Target, an EAL domain protein from Escherichia coli (the sequence may be one domain of it): MDNDFVSADRLMRALSNGEFEPYLQPVVSASDLTVSGAELLVRWHMPAGEIIPPAYFINRVESAGLLLPLTEKILNRAVAGLSEVKAMLPRDFRLAVNVAPDTSECEFTQMCLALAWFWR
Starting binder, a minibinder of 74 residues: MTIFEQAKELFKNLIENNFGVDIKIEDVELSDEPDGEEFDEETGETYDSYPGSIIYIDEDGEERTFYFTVNVKQ

Structure prediction before any mutation:
């Protein structure tokens, strides 16, 4: 109980097993009810079928040093999914991503570096 | 050097690697001034929204724009 649900080991296994999934939450214009974009979110799909939002795990992911590999995986999968349907997206479609600027001064920079290396 | 310049490179690479084998990136922009705010009702957190875009030539030779927003927690 103490560390098994959100332990660093459990988080590493969840990441390796593809248990974290990207979600694209549509942004809809209220005036004409059309999709104008999406926000990138992450959800943890537990093996038992539960879907856990980030508030329950993201601080533990950060403390375990896994924020960059998680972010890299989720971003890659989301953009790859968008690329498969890009012809169907509205011309002004906009993808939104959320960052925390007062997390370690290098987190967003480290994500940029990791993605550049990984995609090569 | 800024985090905004590195975010621009990130999104450039994501589009180059995923949007087709023969695309050509023409321009990458990310504003260093916010154009709005976003509020997360679940956490109560407020974010400054920075708009960005990537102009690229697609596989058919047509100019396309990919829009993105970086929401930065206040």
């Amino acid at each position: 109980m103490d560390n098994d649900f959100v332990s660093a080991d459990r988080l590493m296994r969840a990441l390796s097993n593809g248990e974290f999934e990207p979600y694209l939450q549509p942004v809809v214009s209220a005036s004409d009810l059309t999709v104008s974009g999406a926000e990138l979110l992450v959800r943890w799909h537990m093996p038992a079928g539960e879907i856990i939002p980030p508030a329950y795990f993201i601080n533990r992911v950060e403390s375990a040093g896994l924020l960059l590999p998680l972010t890299e995986k989720i971003l890659n999968r989301a953009v790859a999914g968008l690329s498969e349907v890009k012809a169907m997206l509205p011309r002004d479609f906009r993808l939104a991503v959320n960052v925390a600027p007062d997390t370690s001064e290098c987190e967003f920079t480290q994500m940029c570096l990791a993605l550049a290396w990984f995609w090569r | 050097m800024t985090i905004f310049e590195q975010a621009k490179e990130l999104f450039k690479n994501l589009i180059e690697n995923n949007f087709g084998v023969d695309i050509k990136i023409e321009d990458v922009e990310l504003s260093d001034e916010p154009d709005g705010e976003e509020f997360d009702e679940e956490t109560g957190e407020t974010y400054d929204s920075y708009p960005g875009s990537i102009i690229y030539i697609d596989e058919d030779g047509e100019e396309r724009t990919f829009y993105f927003t970086v929401n930065v927690k206040q």

Many EAL domains break down the bacterial signalling molecule cyclic di-GMP. The binder met this one along two elements. Its first helix ran over a greasy patch, with Ile3, Ala7, Leu10, Phe11, Leu14 and Phe19 facing target residues that included Leu75, Val79, Val97, Phe108 and Leu115. Its fourth strand, from Phe66 to Lys73, lined up beside the target strand running from Arg94 to Val99, and the two were joined by backbone hydrogen bonds. The target also brought positive charge to the site, through Lys86, Arg91, Arg94 and Arg120. The structures were computed, not measured, and so was every verdict on binding, which rests on how favorably a structure prediction model judged the interface.

The first round put valine in place of Ile3, near the start of the helix, where the isoleucine lay against the target's Phe108. Following this swap, the target was predicted to be bound as well as by the parent sequence, which therefore stayed as it was. Val3 kept Phe108 and also reached Thr109. One small greasy side chain had replaced another, which probably explains why so little changed.

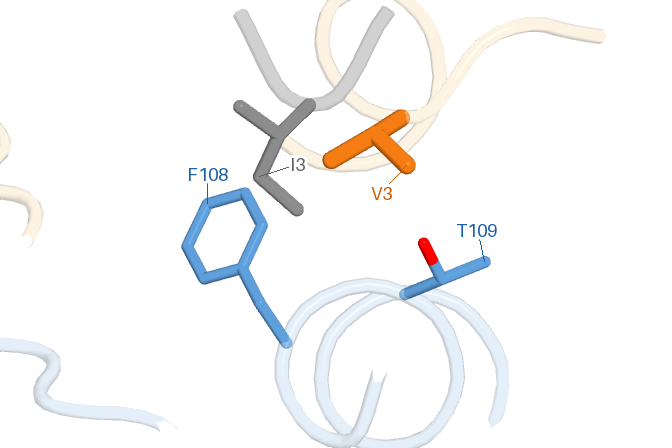
Valine in place of Ile3, with the target's Phe108 and Thr109; the old side chain is gray, the new one orange and the target's residues blue. Here and below, any dashes link polar atoms that lie close in one sampled model; some don't hold up in repeat predictions, and the text doesn't count them.

The next round made two swaps: valine in place of Ala7 and leucine in place of Pro51. Ala7 sat on the helix against the target's Phe108, while Pro51, on the third strand, made only slight contact with Arg94. There was reason to expect that the pair made binding to the target weaker, and the parent sequence was kept. The model settled on no reliable placement for the variant, so its contacts cannot be read. Valine's extra bulk may have crowded the helix, but the two swaps were not separated here.

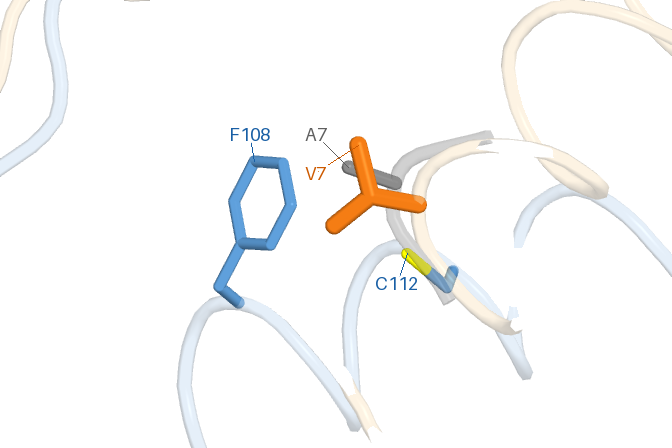
Valine in place of Ala7, laid onto the pose of the parent sequence, with the target's Phe108 and Cys112.

Position 3 came up again, this time with phenylalanine in place of Ile3, which still rested on Phe108. The complex formed by the target and the binder bearing Phe3 was likely much tighter than with the parent sequence, so the swap was carried forward. Phe3 now lay against the target's Val99. A larger, aromatic side chain can bury more greasy surface than isoleucine or valine, and that is the likely reason.

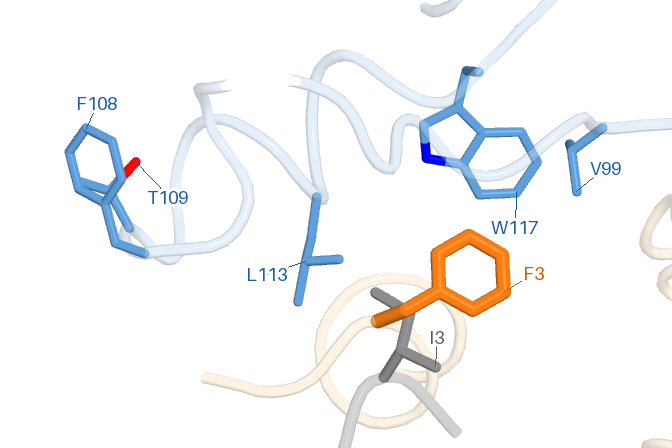
Phenylalanine in place of Ile3, with the target's Val99, Phe108, Thr109, Leu113 and Trp117.

With Phe3 in the parent sequence, the following round placed lysine in place of Asp22, a loop residue with no lasting contact with the target. It was through this reversal of charge that the binder was modified, and its predicted affinity for the target rose. Lys22 joined the parent sequence, though it touched the target no more than Asp22 had. Elsewhere, Phe3 gained Leu115 and the backbone of Phe19 lost its hydrogen bond to Lys86. These contacts do not explain the gain.

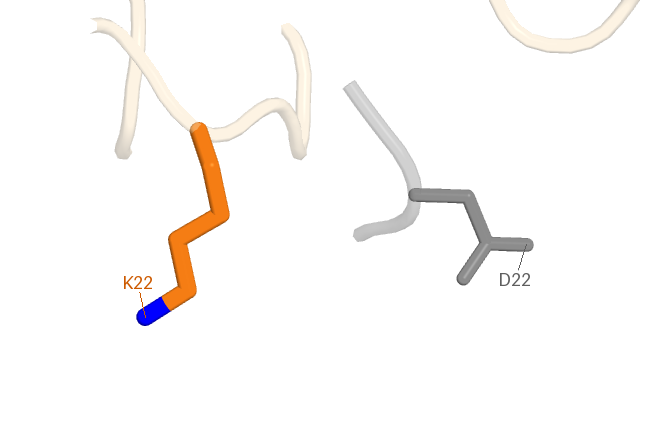
Lysine in place of Asp22, with the old binder laid onto the new pose and no target residue close enough to be drawn.

Two swaps on the fourth strand came next: aspartate in place of Arg64 and phenylalanine in place of Val72. Arg64 lay against the target's Arg91, like charge beside like charge, and Val72 rested on Val99 and Pro101. Following these swaps, the target was predicted to be bound worse than by the parent sequence, which was retained. Asp64 formed a salt bridge with Lys86, and Phe72 touched the same two residues as valine had. The backbone of Gly52 gained a hydrogen bond to Arg94, but Leu14 lost Val79. The new salt bridge was evidently not enough, and the contacts do not show which swap did the harm.

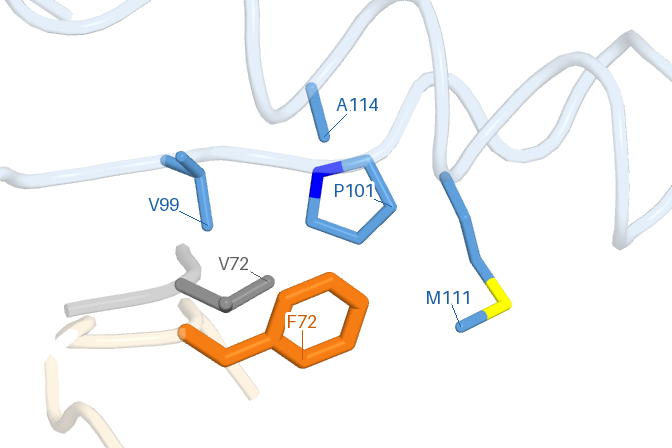
Phenylalanine in place of Val72, with the target's Val99, Pro101, Met111 and Ala114.

The next pair was serine in place of Thr2 and isoleucine in place of Phe66. Thr2 had no steady contact with the target, whereas Phe66, on the fourth strand, lay against Leu82 and Leu95. There was reason to expect that the pair made binding to the target much weaker, and the parent sequence stood. No reliable pose emerged. Isoleucine is greasy but smaller than phenylalanine and has no ring, so it may have filled the space beside the two leucines poorly, though Ser2 changed along with it.

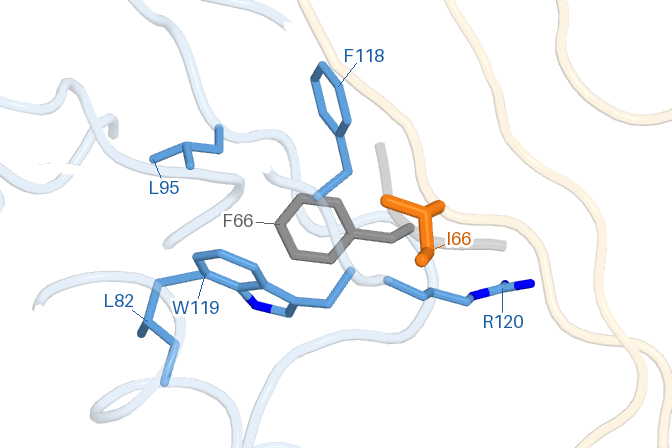
Isoleucine in place of Phe66, with the target's Leu82, Leu95, Phe118, Trp119 and Arg120.

Arg64 was then tested alone, with glutamine in its place, which removed the positive charge beside the target's Arg91. The complex formed by the target and the binder bearing Gln64 was likely no different from that with the parent sequence, which was left unchanged. Gln64 made no steady contact. The side chain of Gln6 gained a hydrogen bond to the backbone of Met111, while Phe3 lost Leu115. The crowding of like charges at Arg64 was probably a minor cost.

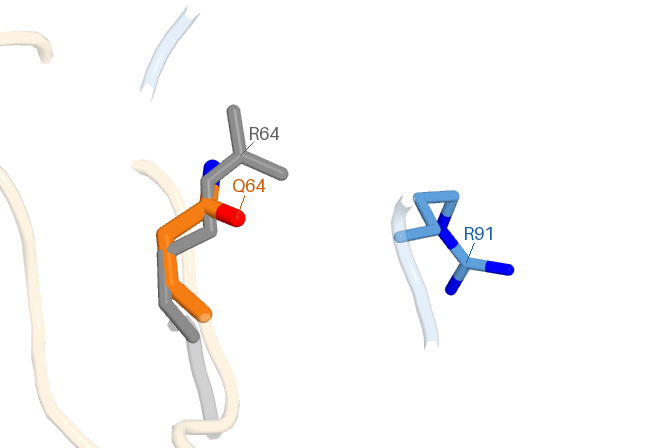
Glutamine in place of Arg64, with the target's Arg91.

Another round returned to Phe66 with a single swap, leucine in its place, against the same Leu82 and Leu95. It was through this change alone that the binder was modified, and its predicted affinity for the target fell sharply, so Phe66 was kept. The model again gave no pose to trust. Leucine is as greasy as the site could ask, so the likely loss was the size and flat ring of phenylalanine.

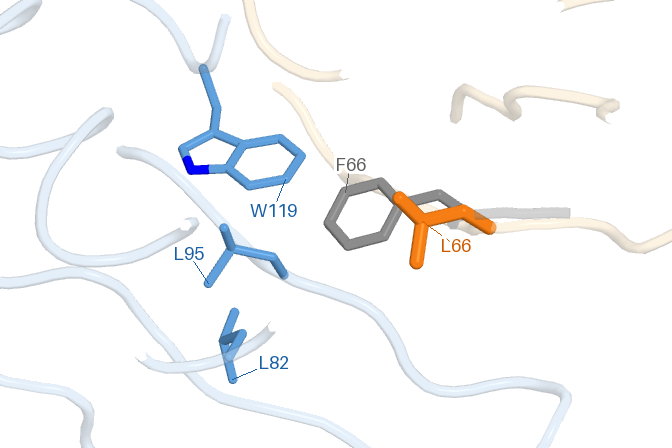
Leucine in place of Phe66, with the target's Leu82, Leu95 and Trp119.

Methionine in place of Asn18 and tyrosine in place of Gly52 were tried together. Asn18, on the helix, was hydrogen-bonded to the target's Asn76 through its side chain and to Ser83 through its backbone, and it rested on Val79 and Ala80. Gly52, on the third strand, only grazed Arg94. Following the two swaps, the target was predicted to be bound far worse than by the parent sequence, which remained in place. The variant's pose was too uncertain to read. Methionine's side chain cannot replace the hydrogen bond to Asn76, a plausible part of the loss, but Tyr52 may have contributed.

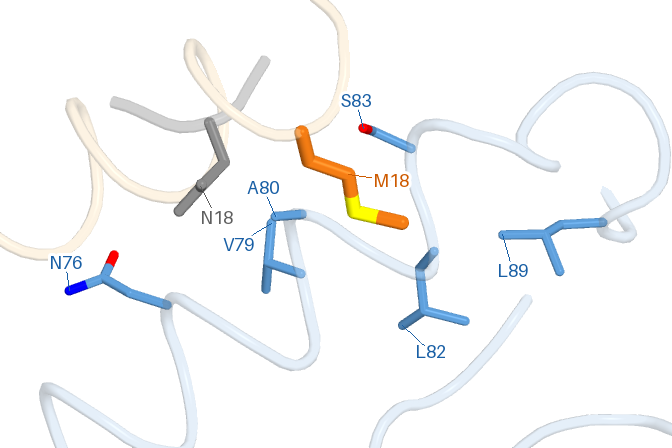
Methionine in place of Asn18, with the target's Asn76, Val79, Ala80, Leu82, Ser83 and Leu89.

The next two swaps were tyrosine in place of Phe11 and serine in place of Asp40. Phe11 lay on the helix against Val97, and Asp40, on the second strand, lightly touched Arg120. There was reason to expect that together they made binding to the target much weaker, and neither was adopted. Tyr11 turned up against Leu75 instead of Val97, and Ser40 made faint contact with the target's Glu39 and Asn98. The binder's Glu42 gained a salt bridge with Arg43 and contact with Leu41, and Tyr47 reached Asn98, but Val70 lost Val97. Tyrosine brings a polar hydroxyl group to a greasy spot, which may have counted against it.

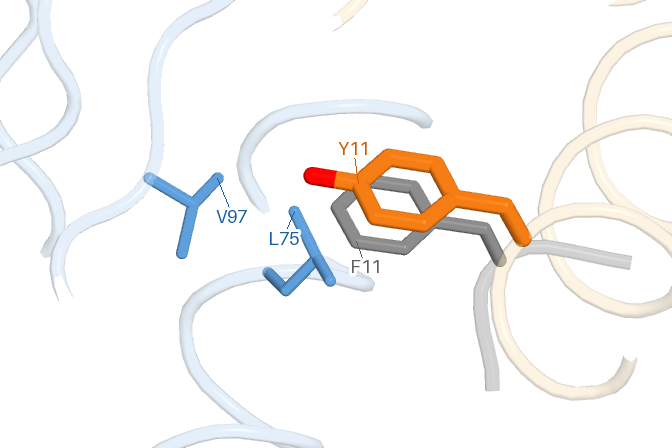
Tyrosine in place of Phe11, with the target's Leu75 and Val97.

Pro51 was next changed by itself, with valine in place of the proline that made slight contact with Arg94. The complex formed by the target and the binder bearing Val51 was likely far looser than with the parent sequence, and the proline stayed. No dependable pose was found. So slight a contact does not explain so large an effect; proline's rigidity may matter more to the binder's own shape.

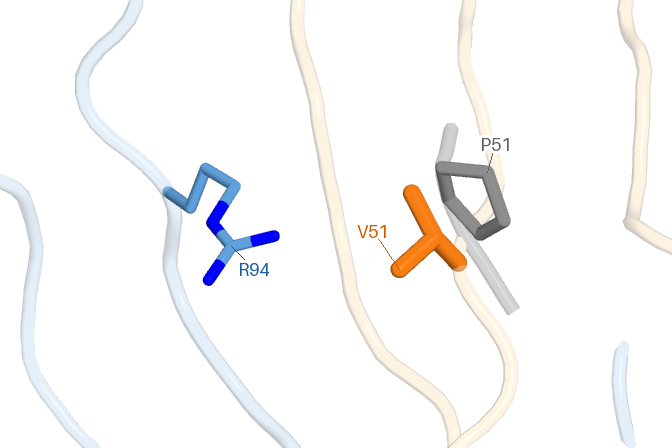
Valine in place of Pro51, with the target's Arg94.

Two helix residues then changed at once: histidine in place of Gln6 and arginine in place of Phe19. Gln6 rested on the target's Leu113, and Phe19 on Val79, Ser83 and Lys86. It was through this pair that the binder was modified, and its predicted affinity for the target fell steeply, so the parent sequence held. The model could not place the variant with confidence. Arg19 would bring positive charge toward Lys86 and give up a greasy ring, a likely handicap, though His6 was never tested apart from it.

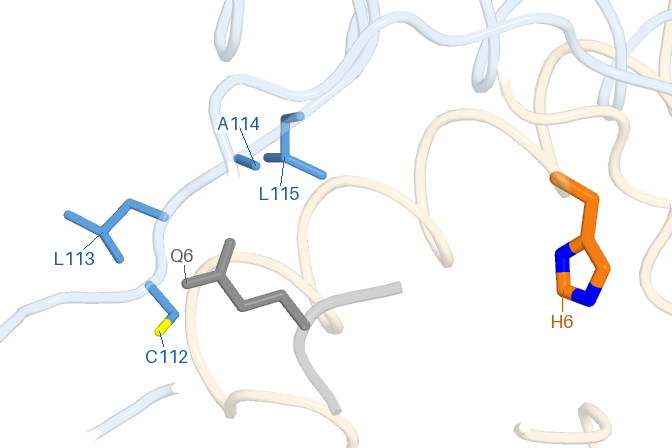
Histidine in place of Gln6, laid onto the pose of the parent sequence, with the target's Cys112, Leu113, Ala114 and Leu115.

Asp40 was revisited singly, with valine in place of the aspartate that lightly touched Arg120. Following this swap, the target was predicted to be bound as well as by the parent sequence, which went on unaltered. Val40 had no steady contact of its own; Tyr47 gained Asn98 and Phe3 lost Leu115. The aspartate's hold on Arg120 was probably too light to be missed.

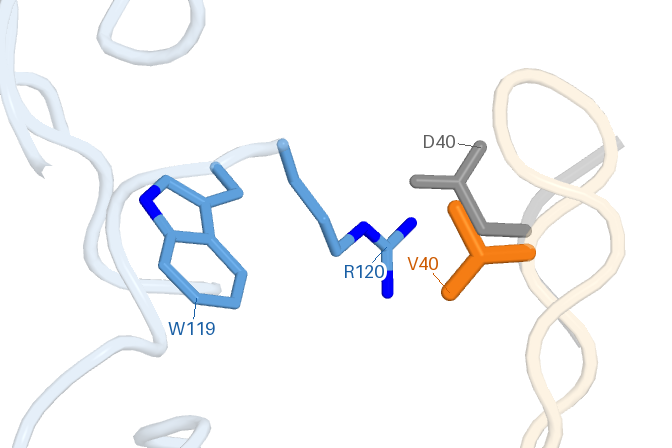
Valine in place of Asp40, with the target's Trp119 and Arg120.

Alanine in place of Gly52 was joined by histidine in place of Phe68. Gly52 again only skimmed Arg94, while Phe68, on the fourth strand, held the same arginine by a hydrogen bond from its backbone. There was reason to expect that the two swaps made binding to the target much weaker, and both were dropped. No trustworthy pose was produced. Histidine is more polar than phenylalanine, which may have disturbed the strand, but the contacts cannot apportion the blame.

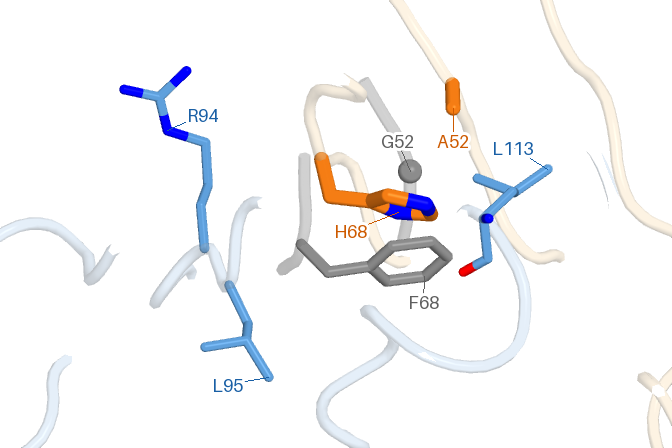
Histidine in place of Phe68 and alanine in place of Gly52, with the target's Arg94, Leu95 and Leu113.

In the round after that, serine stood in place of Asn71. This asparagine, on the fourth strand, was bonded through its backbone to Val97 and Val99, and its side chain both hydrogen-bonded to Asn98 and rested on it. The complex formed by the target and the binder bearing Ser71 was likely far looser than with the parent sequence, so Asn71 stayed. Ser71 kept the backbone bonds and the contact with Asn98 but lost the side-chain hydrogen bond, probably because serine is shorter. Phe3, Val70 and Val72 also lost contacts, with Leu115, Val97 and Val99 in turn. Phe11 gained Leu75, and the binder's Glu38 came near the target's Glu39, like charge to like.

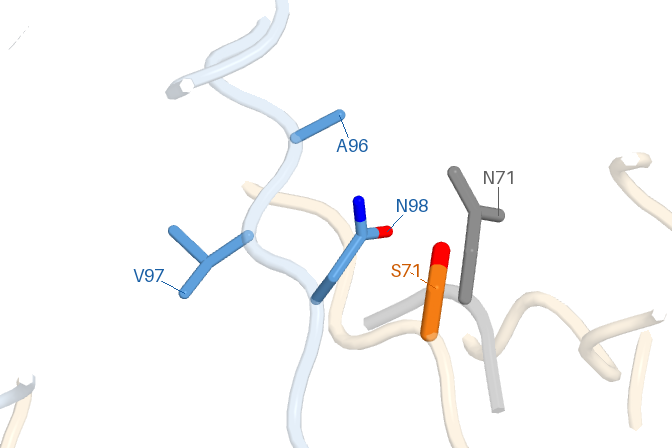
Serine in place of Asn71, with the target's Ala96, Val97 and Asn98.

Leucine in place of Phe19 was paired with tyrosine in place of Lys73. Phe19 still rested on Val79, Ser83 and Lys86; Lys73, near the end of the fourth strand, lay against Ala100 and was bonded through its backbone to Val99. It was through these two swaps that the binder was modified, and its predicted affinity for the target dropped far, leaving the parent sequence in force. Leu19 kept only a faint touch on Ser83. Tyr73 kept the backbone bond but moved from Ala100 to Asn98. Phe3 lost Leu115, Phe66 lost Leu82, and the backbone of Asn18 lost its bond to Ser83. The smaller Leu19 probably covered less of the target's helix, though Tyr73 may share the blame.

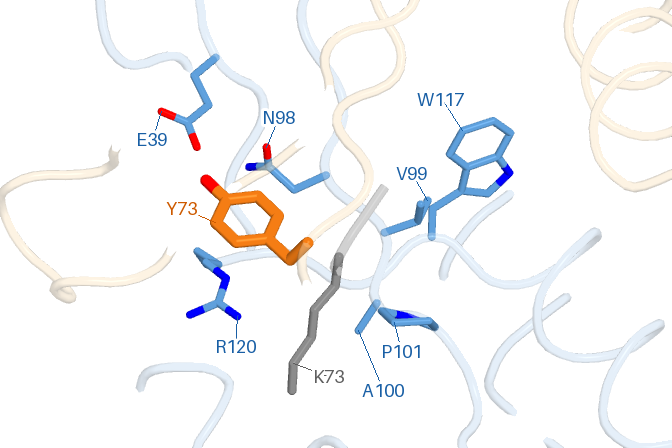
Tyrosine in place of Lys73, with the target's Glu39, Asn98, Val99, Ala100, Pro101, Trp117 and Arg120.

Another round combined valine in place of Ile23 with isoleucine in place of Val70. Ile23, in the loop after the helix, had no steady contact with the target, and Val70, on the fourth strand, lay against Val97. Following these swaps, the target was predicted to be bound better than by the parent sequence, and both were carried forward. Val23 still touched nothing lasting. Ile70 rested on Val99 and Trp117, Phe3 added Ala116 and Trp117, and Phe4 gained Leu115, while Val72 lost Pro101. Isoleucine's slightly larger greasy side chain is a likely contributor, but Val23 was not tested separately.

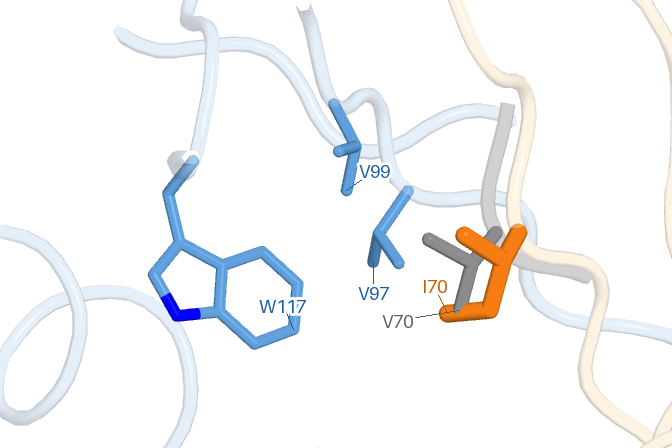
Isoleucine in place of Val70, with the target's Val97, Val99 and Trp117.

The rounds ended there, and the best design was this parent sequence, with Phe3, Lys22, Val23 and Ile70. It was predicted to bind far better than the starting binder.
Best design: MTFFEQAKELFKNLIENNFGVKVKIEDVELSDEPDGEEFDEETGETYDSYPGSIIYIDEDGEERTFYFTINVKQ

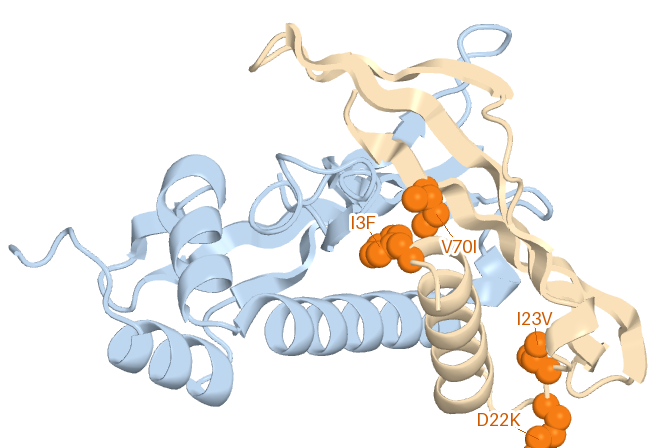
The whole complex, with the target in pale blue, the binder in pale orange and the side chains that differ from the starting binder as orange spheres.

Taken together, the predictions favor a binder that offers this target a greasy helix and a well-matched strand. At position 3, a large aromatic side chain was favored over isoleucine or valine, and it came to rest among Val99, Leu115, Ala116 and Trp117. Phe66 is best left alone: leucine by itself was predicted to cost a great deal, and isoleucine fared no better in company. Phe11 and Phe19 also look worth keeping, though their replacements were tried only alongside other swaps. At position 70, isoleucine is the better choice on present evidence, with the same caution.

Polar side chains matter where they have a partner. Asn71, bonded to the target's Asn98, was not replaceable by serine, and Asn18, bonded to Asn76, probably deserves the same care. Pro51 should stay despite its slight contact, and Gly52 is best left unchanged until it is tested alone. Positions 40 and 64 tolerated valine and glutamine respectively, so they carry little of the predicted binding. Lys22 was favored for reasons the contacts do not reveal. What to avoid, above all, is shrinking the aromatic side chains that face the target, placing positive charge near Lys86, and giving up the side-chain hydrogen bond to Asn98.